Side-chain changes in a minibinder for a transposase IS200-like protein

The target is a transposase IS200-like domain-containing protein from Pseudomonadota.

Target sequence: MKPNLPSRQSLRLKDYDYSLPGLYFITICSDRRIPLFGQIADDQMSLNGAGEMIAKRWMELPLRYPKIELHEFIVMPNHLHGILQINPMVKIVGASLVGALGISTENSEPPVSTSAPVVTIGQIVGAFKSLTTNDYVQGVRDNGWPKFNKKIWQRNFYEHVIRNEKSYLSIAEYIQTNPQRWLDDIYCVL

Starting binder sequence: MESRRSPYQVIDRFQRRLGGKNFFDKLFSPEGRREFEEFLAQFPEEQRRRMEKAYRELYEAYRRFR

Predicted complex (target, then binder):
């Protein structure tokens, strides 16, 4: 019996059309790279209470934003990496594109509504930062988490559009192996 | 047994194996719950407890947004 969940081939996205502008590699880093979320021990990430809160809020994103699908993500001591898929309004507006390209969304329907708001990566990350900051403040009060000066996150975040399978697989593997690479990671602070 | 990620990330990988569009609906269905319990039986007790706690927390969030 193995706790390793994915098969050796499970990283591949079957039937995904990489010409869609819907896959994003995101990095969100703590203010001053302070290791608020836990530590690496024996090449494994050990989340503290704050780190568990970060992972929980990340996983909850699709509940708040139904058009989001989560791919690989990792919470590191001072940052989070994740791949977000945003299903664009294209499946509402671009029904012909879906049919022509064999997109896995399977929506070739007439436009349902053009009044539905488009959710941007910036809005999603902003909401995530706000929710996690509020939870962290509560953690300082209730659980004795370390106090912070003004903010827990850096103001900006890193975003990269994933446009091909090779890039997707490389980024997903990077995320999966990030704890083993911590000492050589550009974000590492001992 | 090694967990490479937090219990939430382990649950996320599990639910992707269930397939379909709305992963949380499948995860929290009666069939998804049953499969999750079978999946958890493979883990040491401490790790199983952590994953059960995370599953419950995600379920409570799921109910809130339904």
């Amino acid at each position: 019996m193995k706790p390793n969940l994915p098969s050796r081939q499970s990283l591949r996205l079957k039937d995904y059309d990489y010409s869609l502008p819907g896959l994003y590699f995101i990095t969100i880093c703590s203010d001053r790279r302070i290791p608020l979320f836990g530590q690496i021990a024996d090449d494994q990430m050990s989340l503290n209470g704050a780190g568990e809160m970060i992972a929980k809020r990340w996983m909850e994103l699709p509940l708040r934003y139904p058009k989001i699908e989560l791919h690989e993500f990792i919470v590191m001591p001072n940052h989070l990496h994740g791949i977000l898929q945003i299903n664009p309004m294209v499946k509402i507006v671009g029904a012909s594109l879906v049919g022509a390209l064999g997109i896995s969304t399977e929506n070739s329907e007439p436009p349902v509504s053009t009044s539905a708001p488009v959710v941007t990566i910036g809005q999603i990350v902003g909401a995530f930062k706000s929710l996690t900051t509020n939870d962290y403040v509560q953690g300082v009060r209730d659980n004795g988490w370390p106090k912070f000066n003004k903010k827990i996150w850096q103001r900006n975040f890193y975003e990269h559009v994933i446009r091909n399978e090779k890039s997707y697989l490389s980024i997903a593997e990077y995320i999966q192996t990030n704890p083993q690479r911590w000492l050589d990671d550009i974000y590492c602070v001992l | 047994m090694e967990s490479r990620r937090s219990p939430y990330q382990v649950i996320d990988r599990f639910q992707r194996r269930l397939g379909g569009k709305n992963f949380f609906d499948k995860l929290f269905s009666p069939e998804g719950r049953r499969e999750f319990e079978e999946f958890l039986a493979q883990f040491p007790e401490e790790q199983r407890r952590r994953m059960e706690k995370a599953y419950r927390e995600l379920y409570e969030a799921y109910r809130r947004f339904r």

Binding has not been measured, and every structure and outcome described here is a computational prediction.

The first step changes the binder's glutamine 15 to methionine and phenylalanine 65 to leucine. Gln15, in helix 1, has no stable contact, while Phe65, in helix 4, rests against target Leu63 and Arg64. Predicted affinity falls relative to the starting design, which remains the current lead. The variant has no reliable binding pose. Leucine may cover the target less well than the ring does, but either mutation could be responsible.

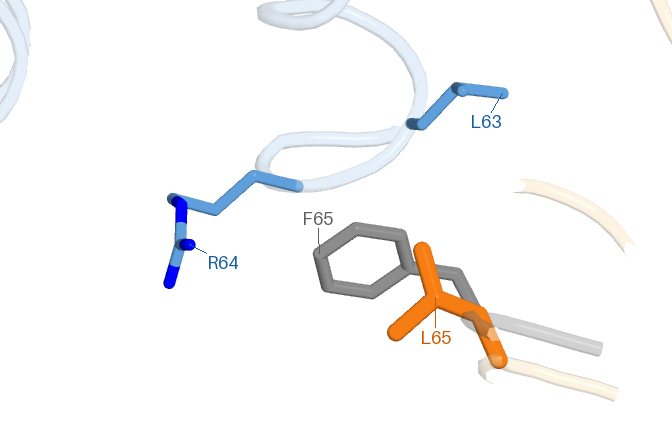
Phenylalanine 65 to leucine, overlaid on the earlier pose near target Leu63 and Arg64, with the old side chain gray, the new one orange and target residues blue. Each close-up shows one of several predicted models, with close polar atoms joined by dashes; some don't hold up in repeat predictions, and the text doesn't count them.

The next step changes arginine 16 to lysine and phenylalanine 65 to valine. Arg16 lies against target His71 and hydrogen-bonds to the backbone of target Leu70 and His71, and Phe65 covers target Leu63 and Arg64. The pair is predicted to be neutral and is not kept. Lys16 only grazes its partners, and Val65 retains Leu63 alone. Neither the arginine's hydrogen bonds nor the aromatic ring therefore seems indispensable.

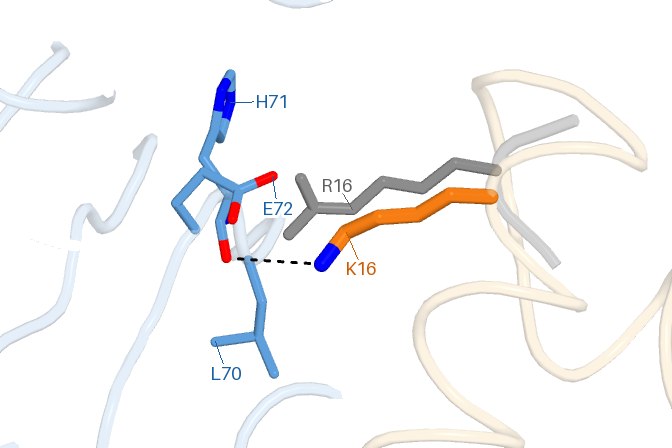
Arginine 16 to lysine, beside target Leu70, His71 and Glu72.

Glutamate 2 to arginine is then combined with phenylalanine 65 to arginine. Glu2 sits in the N-terminal loop with no lasting contact, whereas Phe65 lies on target Leu63 and Arg64. The variant is predicted to bind more loosely than the current lead. No dependable pose emerges. A positive charge may be ill suited to a site beside a leucine and another arginine, although the mutation at position 2 could contribute.

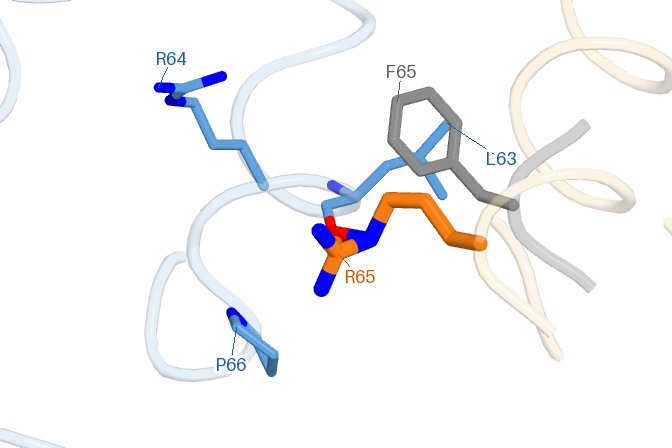
Phenylalanine 65 to arginine, near target Leu63, Arg64 and Pro66.

The fourth step changes phenylalanine 43 to tyrosine and glutamate 57 to glutamine. Phe43 is a loop residue without a regular partner, and Glu57, in helix 4, leans on target Lys56. With these mutations, the binder is expected to bind worse. Its placement becomes uncertain, perhaps because glutamine gives up a negative charge near the lysine, or because the added hydroxyl disturbs the binder's own packing.

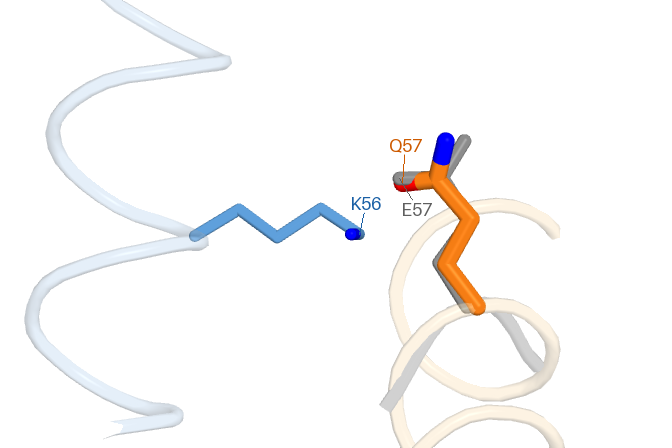
Glutamate 57 to glutamine, overlaid on the earlier pose beside target Lys56.

Next come glutamate 2 to aspartate, at a position with no settled contact, and glutamate 57 to proline, at the residue touching target Lys56. Predicted affinity drops sharply. The model cannot place this variant with confidence. Proline is the likelier cause, since it lacks the backbone NH that a helix needs and could distort helix 4.

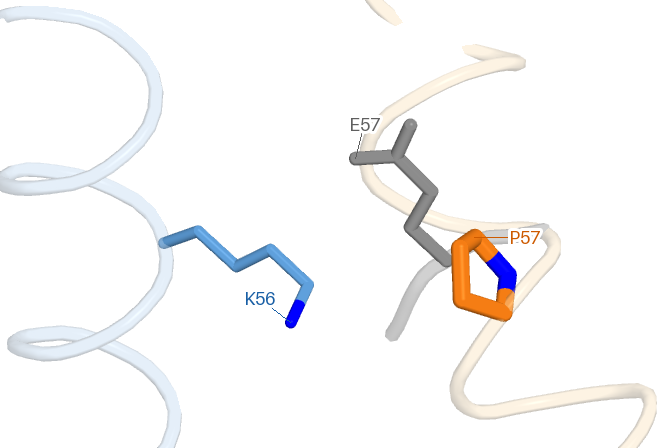
Glutamate 57 to proline, overlaid on the earlier pose beside target Lys56.

The sixth step changes phenylalanine 14 to serine and arginine 16 to asparagine, both in helix 1. Phe14 does not consistently meet the target, while Arg16 bonds to the backbone of target Leu70 and His71. The prediction is a large setback. No reliable pose is found. Because lysine was tolerated at position 16, the lost bonds are an incomplete explanation. Asparagine may be too short or too poor a helix former, or serine may remove support from the binder's core.

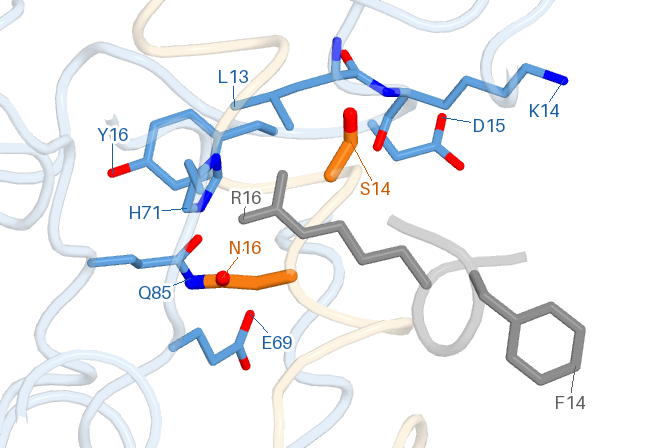
Arginine 16 to asparagine and phenylalanine 14 to serine, overlaid on the earlier pose near target residues including Leu13, Glu69 and His71.

Tyrosine 8 to isoleucine is paired with phenylalanine 39 to tyrosine. Tyr8 spreads from helix 1 across target Ala55, Lys56 and Met59, and Phe39, in helix 3, has no stable target contact. Binding is predicted to be looser than in the current lead. The pose is again uncertain. A short, branched isoleucine plausibly cannot span the surface that the ring covers, though the two mutations are not separated here.

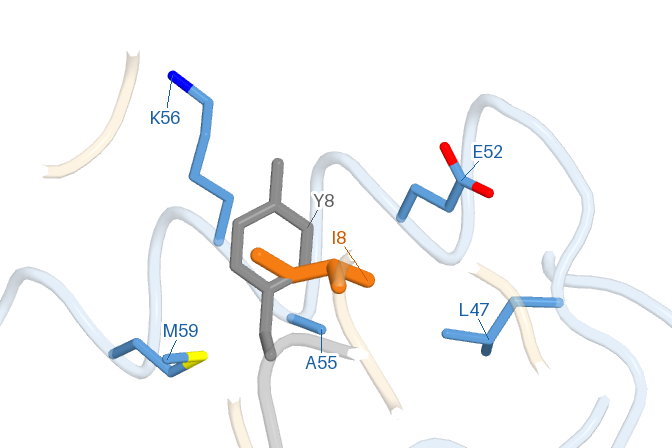
Tyrosine 8 to isoleucine, among target Leu47, Glu52, Ala55, Lys56 and Met59.

The eighth step changes isoleucine 11 to alanine and phenylalanine 24 to histidine. Ile11 brushes target Met59, and Phe24, in helix 2, sits against target Pro62 and Leu63. If both are made, the binder is expected to bind far worse. It has no trustworthy pose. Both mutations reduce hydrophobic character near the same target helix, and this pair alone cannot show which matters.

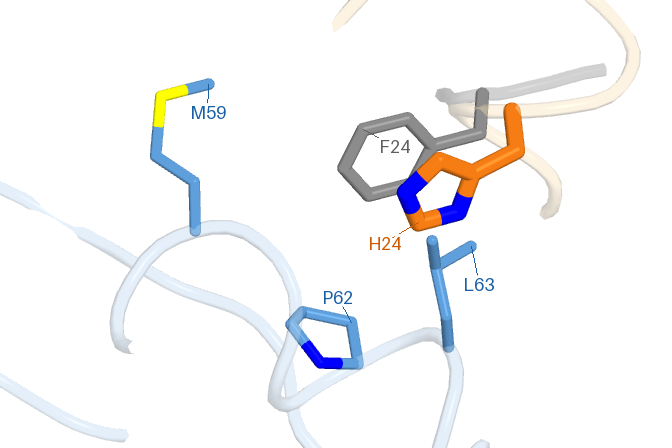
Phenylalanine 24 to histidine, overlaid on the earlier pose near target Met59, Pro62 and Leu63.

The ninth step combines arginine 16 to lysine with phenylalanine 24 to histidine, replacing the residues that meet target Leu70 and His71, and target Pro62 and Leu63, respectively. Predicted affinity improves, and this variant becomes the current lead. The pose shifts. His24 keeps the old ring's partners, and Lys16 makes only glancing contact. The binder's Asn22 now touches target Pro62 and hydrogen-bonds to the backbone of target Ile68 and Leu70, which may explain the gain. Since histidine is acceptable here, the previous loss may stem from Ala11, or His24 may need Lys16 alongside it.

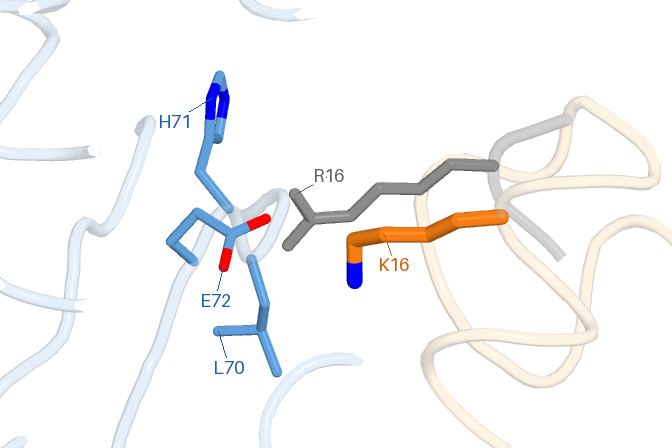
Arginine 16 to lysine, shown with target Leu70, His71 and Glu72.

From this lead, the next step changes aspartate 12 to asparagine and lysine 21 to arginine. Asp12, in helix 1, lies against target Met59 and Phe73, and the loop residue Lys21 against target Glu69. The result is a predicted improvement, and both mutations are carried forward. Asn12 keeps its packing and adds a hydrogen bond to the backbone of target His71, while Arg21 only skims Glu69. The binder's Tyr8, Glu57 and Leu58 gain contact with target Ala55, Lys56 and Met59, respectively, as Asn22 loses its recent contacts. A neutral amide probably suits this nonpolar site better than a carboxylate and can donate a hydrogen bond, although its effect is not isolated.

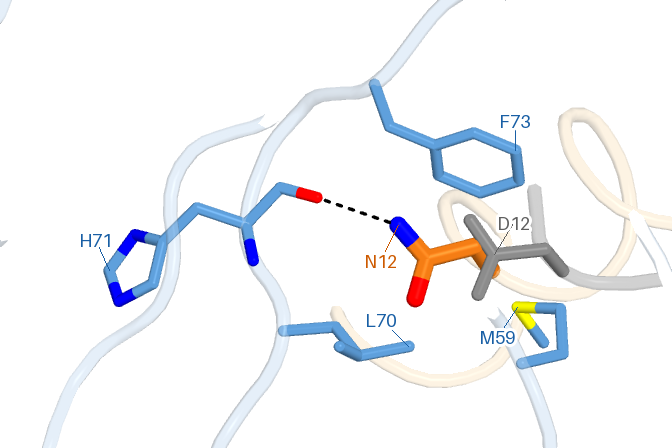
Aspartate 12 to asparagine, among target Met59, Leu70, His71 and Phe73.

Arginine 21 to isoleucine then accompanies glutamate 57 to proline. Arg21 lightly touches target Glu69, and Glu57 rests on target Lys56. The variant is predicted to be much looser than the current lead. No dependable pose remains. Pro57 has now failed with different partners, which strengthens the inference that it disrupts helix 4.

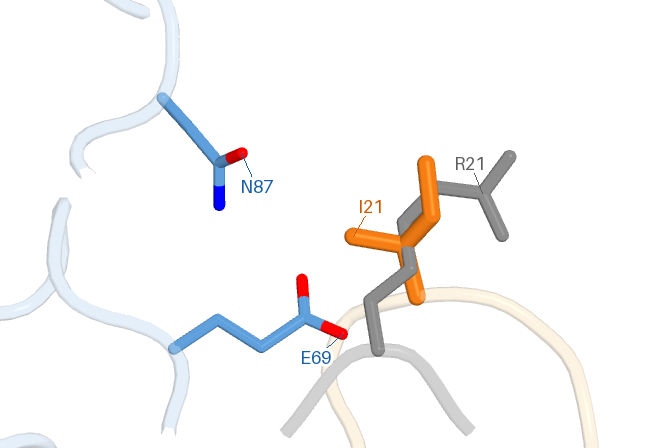
Arginine 21 to isoleucine, overlaid on the earlier pose near target Glu69 and Asn87.

The twelfth step changes arginine 21 to threonine and histidine 24 to valine. Arg21 is at the fringe of target Glu69, and His24 covers target Pro62 and Leu63. With these mutations, the binder is expected to bind worse. Thr21 has no stable contact. Val24 keeps both partners, but the neighboring Phe23 of the binder loses target Met59. A flat ring may seat helix 2 better than valine does, and removing a positive charge near Glu69 may also carry a cost.

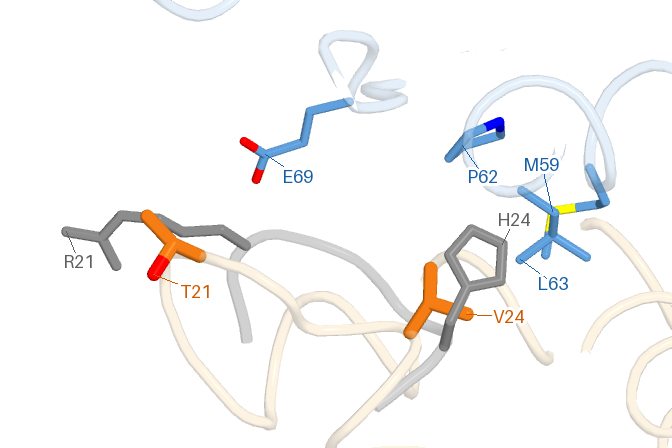
Histidine 24 to valine and arginine 21 to threonine, with target Met59, Pro62, Leu63 and Glu69.

Glycine 20 to isoleucine is next tried with phenylalanine 39 to tyrosine. Gly20, in the loop after helix 1, scarcely reaches target Glu69, and Phe39 has no regular target partner. Predicted affinity rises, making this variant the current lead. Ile20 nestles against target Leu13, Glu69 and His71, while the binder's Phe23 and Glu57 loosen from target Met59 and Lys56. Filling space that glycine left empty is the most direct explanation, but Tyr39, though still without a contact, could act through the fold. Its presence here also casts more suspicion on Ile8 for the loss in the seventh step.

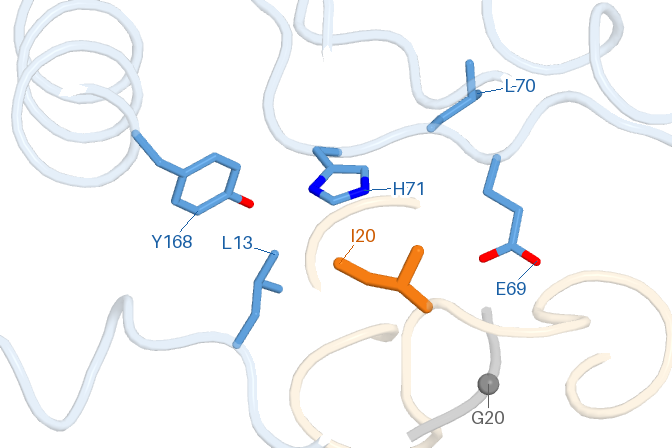
Glycine 20 to isoleucine, with the old binder overlaid on the new pose near target Leu13, Glu69, Leu70, His71 and Tyr168.

The fourteenth step changes glutamine 15 to methionine and arginine 63 to glutamate. In the current lead, Gln15 hydrogen-bonds to the backbone of target Leu70, while the binder's Arg63, in helix 4, has no stable contact. The prediction is a major setback. Neither new residue engages the target, and Ile20 loses target Leu13. Ile11 and Phe23 gain contact with target Met59, and Lys16 forms a salt bridge with target Glu72, without making up the loss. Methionine cannot replace the amide's hydrogen bond, which may matter here, although the charge reversal could contribute. Met15 also appeared in the first step's loss, when Gln15 had no such bond.

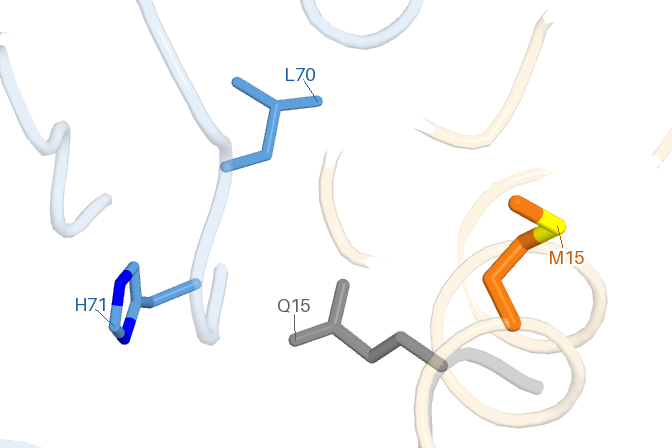
Glutamine 15 to methionine, beside target Leu70 and His71.

Glutamine 9 to isoleucine is then paired with asparagine 22 to glycine. Gln9, in helix 1, lies on target Phe73 and hydrogen-bonds to its backbone, and the loop residue Asn22 now just grazes target Glu69. Predicted binding is on par with the current lead, which is retained. Ile9 contacts target Phe73 and Ile74, and Gly22 remains marginal. Extra hydrophobic packing appears to offset the lost hydrogen bond.

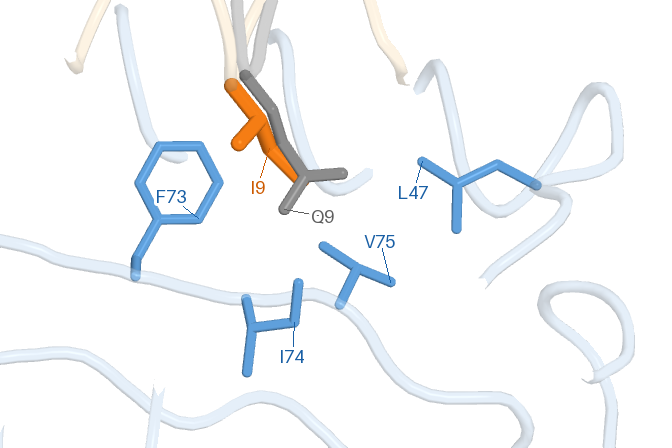
Glutamine 9 to isoleucine, near target Leu47, Phe73, Ile74 and Val75.

The sixteenth step changes glutamate 57 to aspartate and alanine 61 to threonine, both in helix 4. Glu57 now makes only slight contact with target Lys56, and Ala61 sits against target Glu60. This variant is expected to bind about equally well and is not adopted. Asp57 stays peripheral. Thr61 hydrogen-bonds to Glu60 and reaches target Leu63, and the binder's Leu58 also meets Glu60. These gains may be cancelled elsewhere, as Arg4 loses its salt bridge with target Asp42 and Ile20 leaves target Leu13.

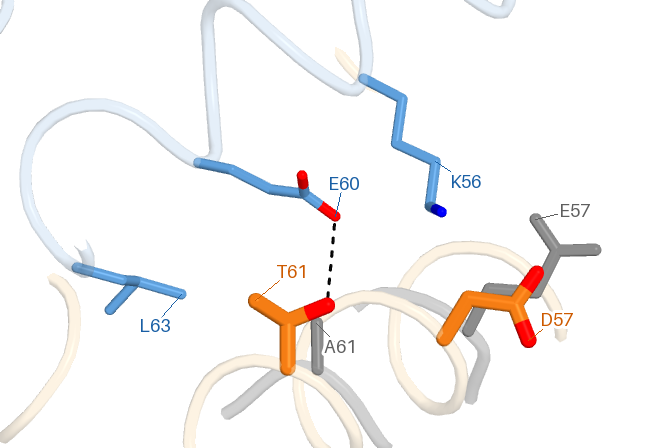
Alanine 61 to threonine and glutamate 57 to aspartate, with target Lys56, Glu60 and Leu63.

Glutamine 9 to isoleucine returns with phenylalanine 23 to glutamine. Gln9 packs against and bonds to target Phe73, while Phe23, in helix 2, brushes target Met59. Predicted affinity falls steeply. Ile9 again meets target Phe73 and Ile74, and Gln23 only skims target Leu70. Gln15 loses its bond to Leu70, and Ile20 loses target Leu13. As Ile9 was tolerated earlier, Gln23 is the likelier cause. The phenylalanine may brace the binder and so position other residues.

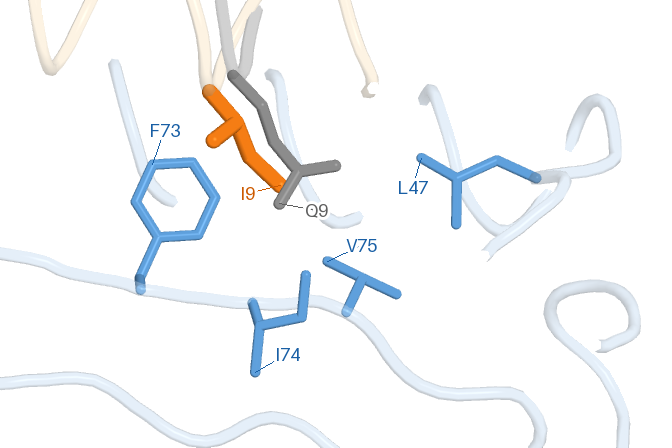
Glutamine 9 to isoleucine, shown with target Leu47, Phe73, Ile74 and Val75.

The eighteenth step changes asparagine 22 to glycine and glutamate 46 to arginine. Asn22 lightly touches target Glu69, and Glu46, in helix 4, has no lasting contact. The predicted outcome is a large setback. The pose shifts, neither new residue holds the target, and Ile20 loses target Leu13. The earlier tolerance of Gly22 points toward Arg46, but the contacts do not explain so large a loss.

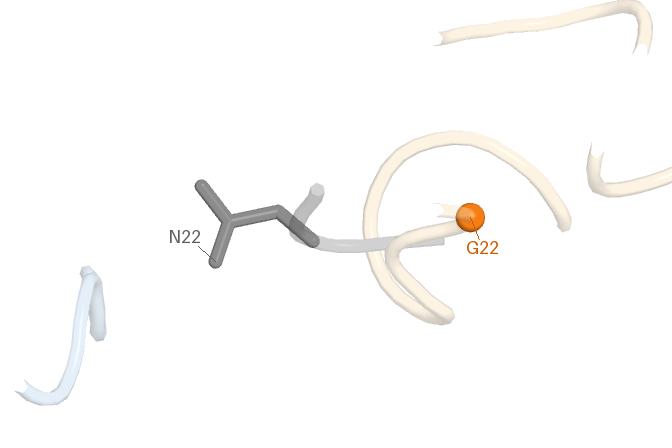
Asparagine 22 to glycine, with the old binder overlaid on the new pose and no target residue close enough to draw.

The best design overall comes from the thirteenth step and carries Asn12, Lys16, Ile20, Arg21, His24 and Tyr39. It is predicted to bind far better than the starting design, with a confidently modelled interface.

Final binder sequence: MESRRSPYQVINRFQKRLGIRNFHDKLFSPEGRREFEEYLAQFPEEQRRRMEKAYRELYEAYRRFR

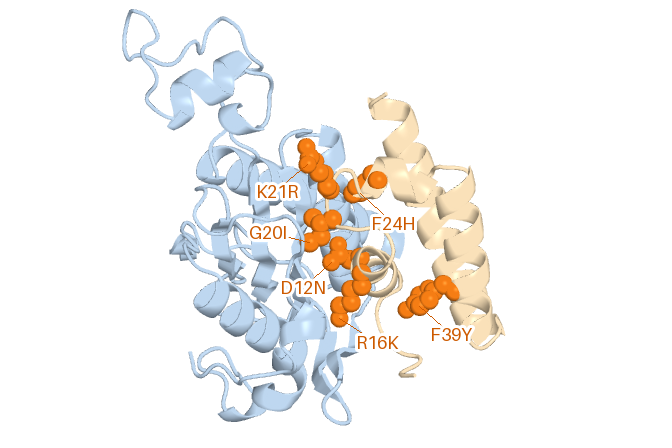
The final complex, with the target pale blue, the binder pale orange and side chains that differ from the start as orange spheres.

The predictions favor a binder that covers the target's helical surface around Met59 and Leu63 while hydrogen-bonding to the strand backbone from Leu70 to Phe73. On the helical surface, they favor an aromatic residue at binder position 8, a ring such as histidine at 24, and packing from Leu58, Ala61, Tyr62 and Phe65, with valine tolerated at 65. Along the strand, they favor neutral amides at binder positions 12 and 15, glutamine or isoleucine at 9, and a hydrophobic side chain at 20 that reaches target Leu13. At the margins, the binder's Arg4 pairs with target Asp42, and its Ser6 and Arg50 engage target Glu52.

Because all mutations came in pairs, the cautions are inferences. The predictions disfavor proline in helix 4, arginine at binder position 65, shrinking Ile11, polar replacements for Phe14 or Phe23, and charge reversals at binder positions 46 and 63. Several of these residues make little or no contact with the target, which suggests that preserving the binder's own structure matters alongside the chemistry of the interface.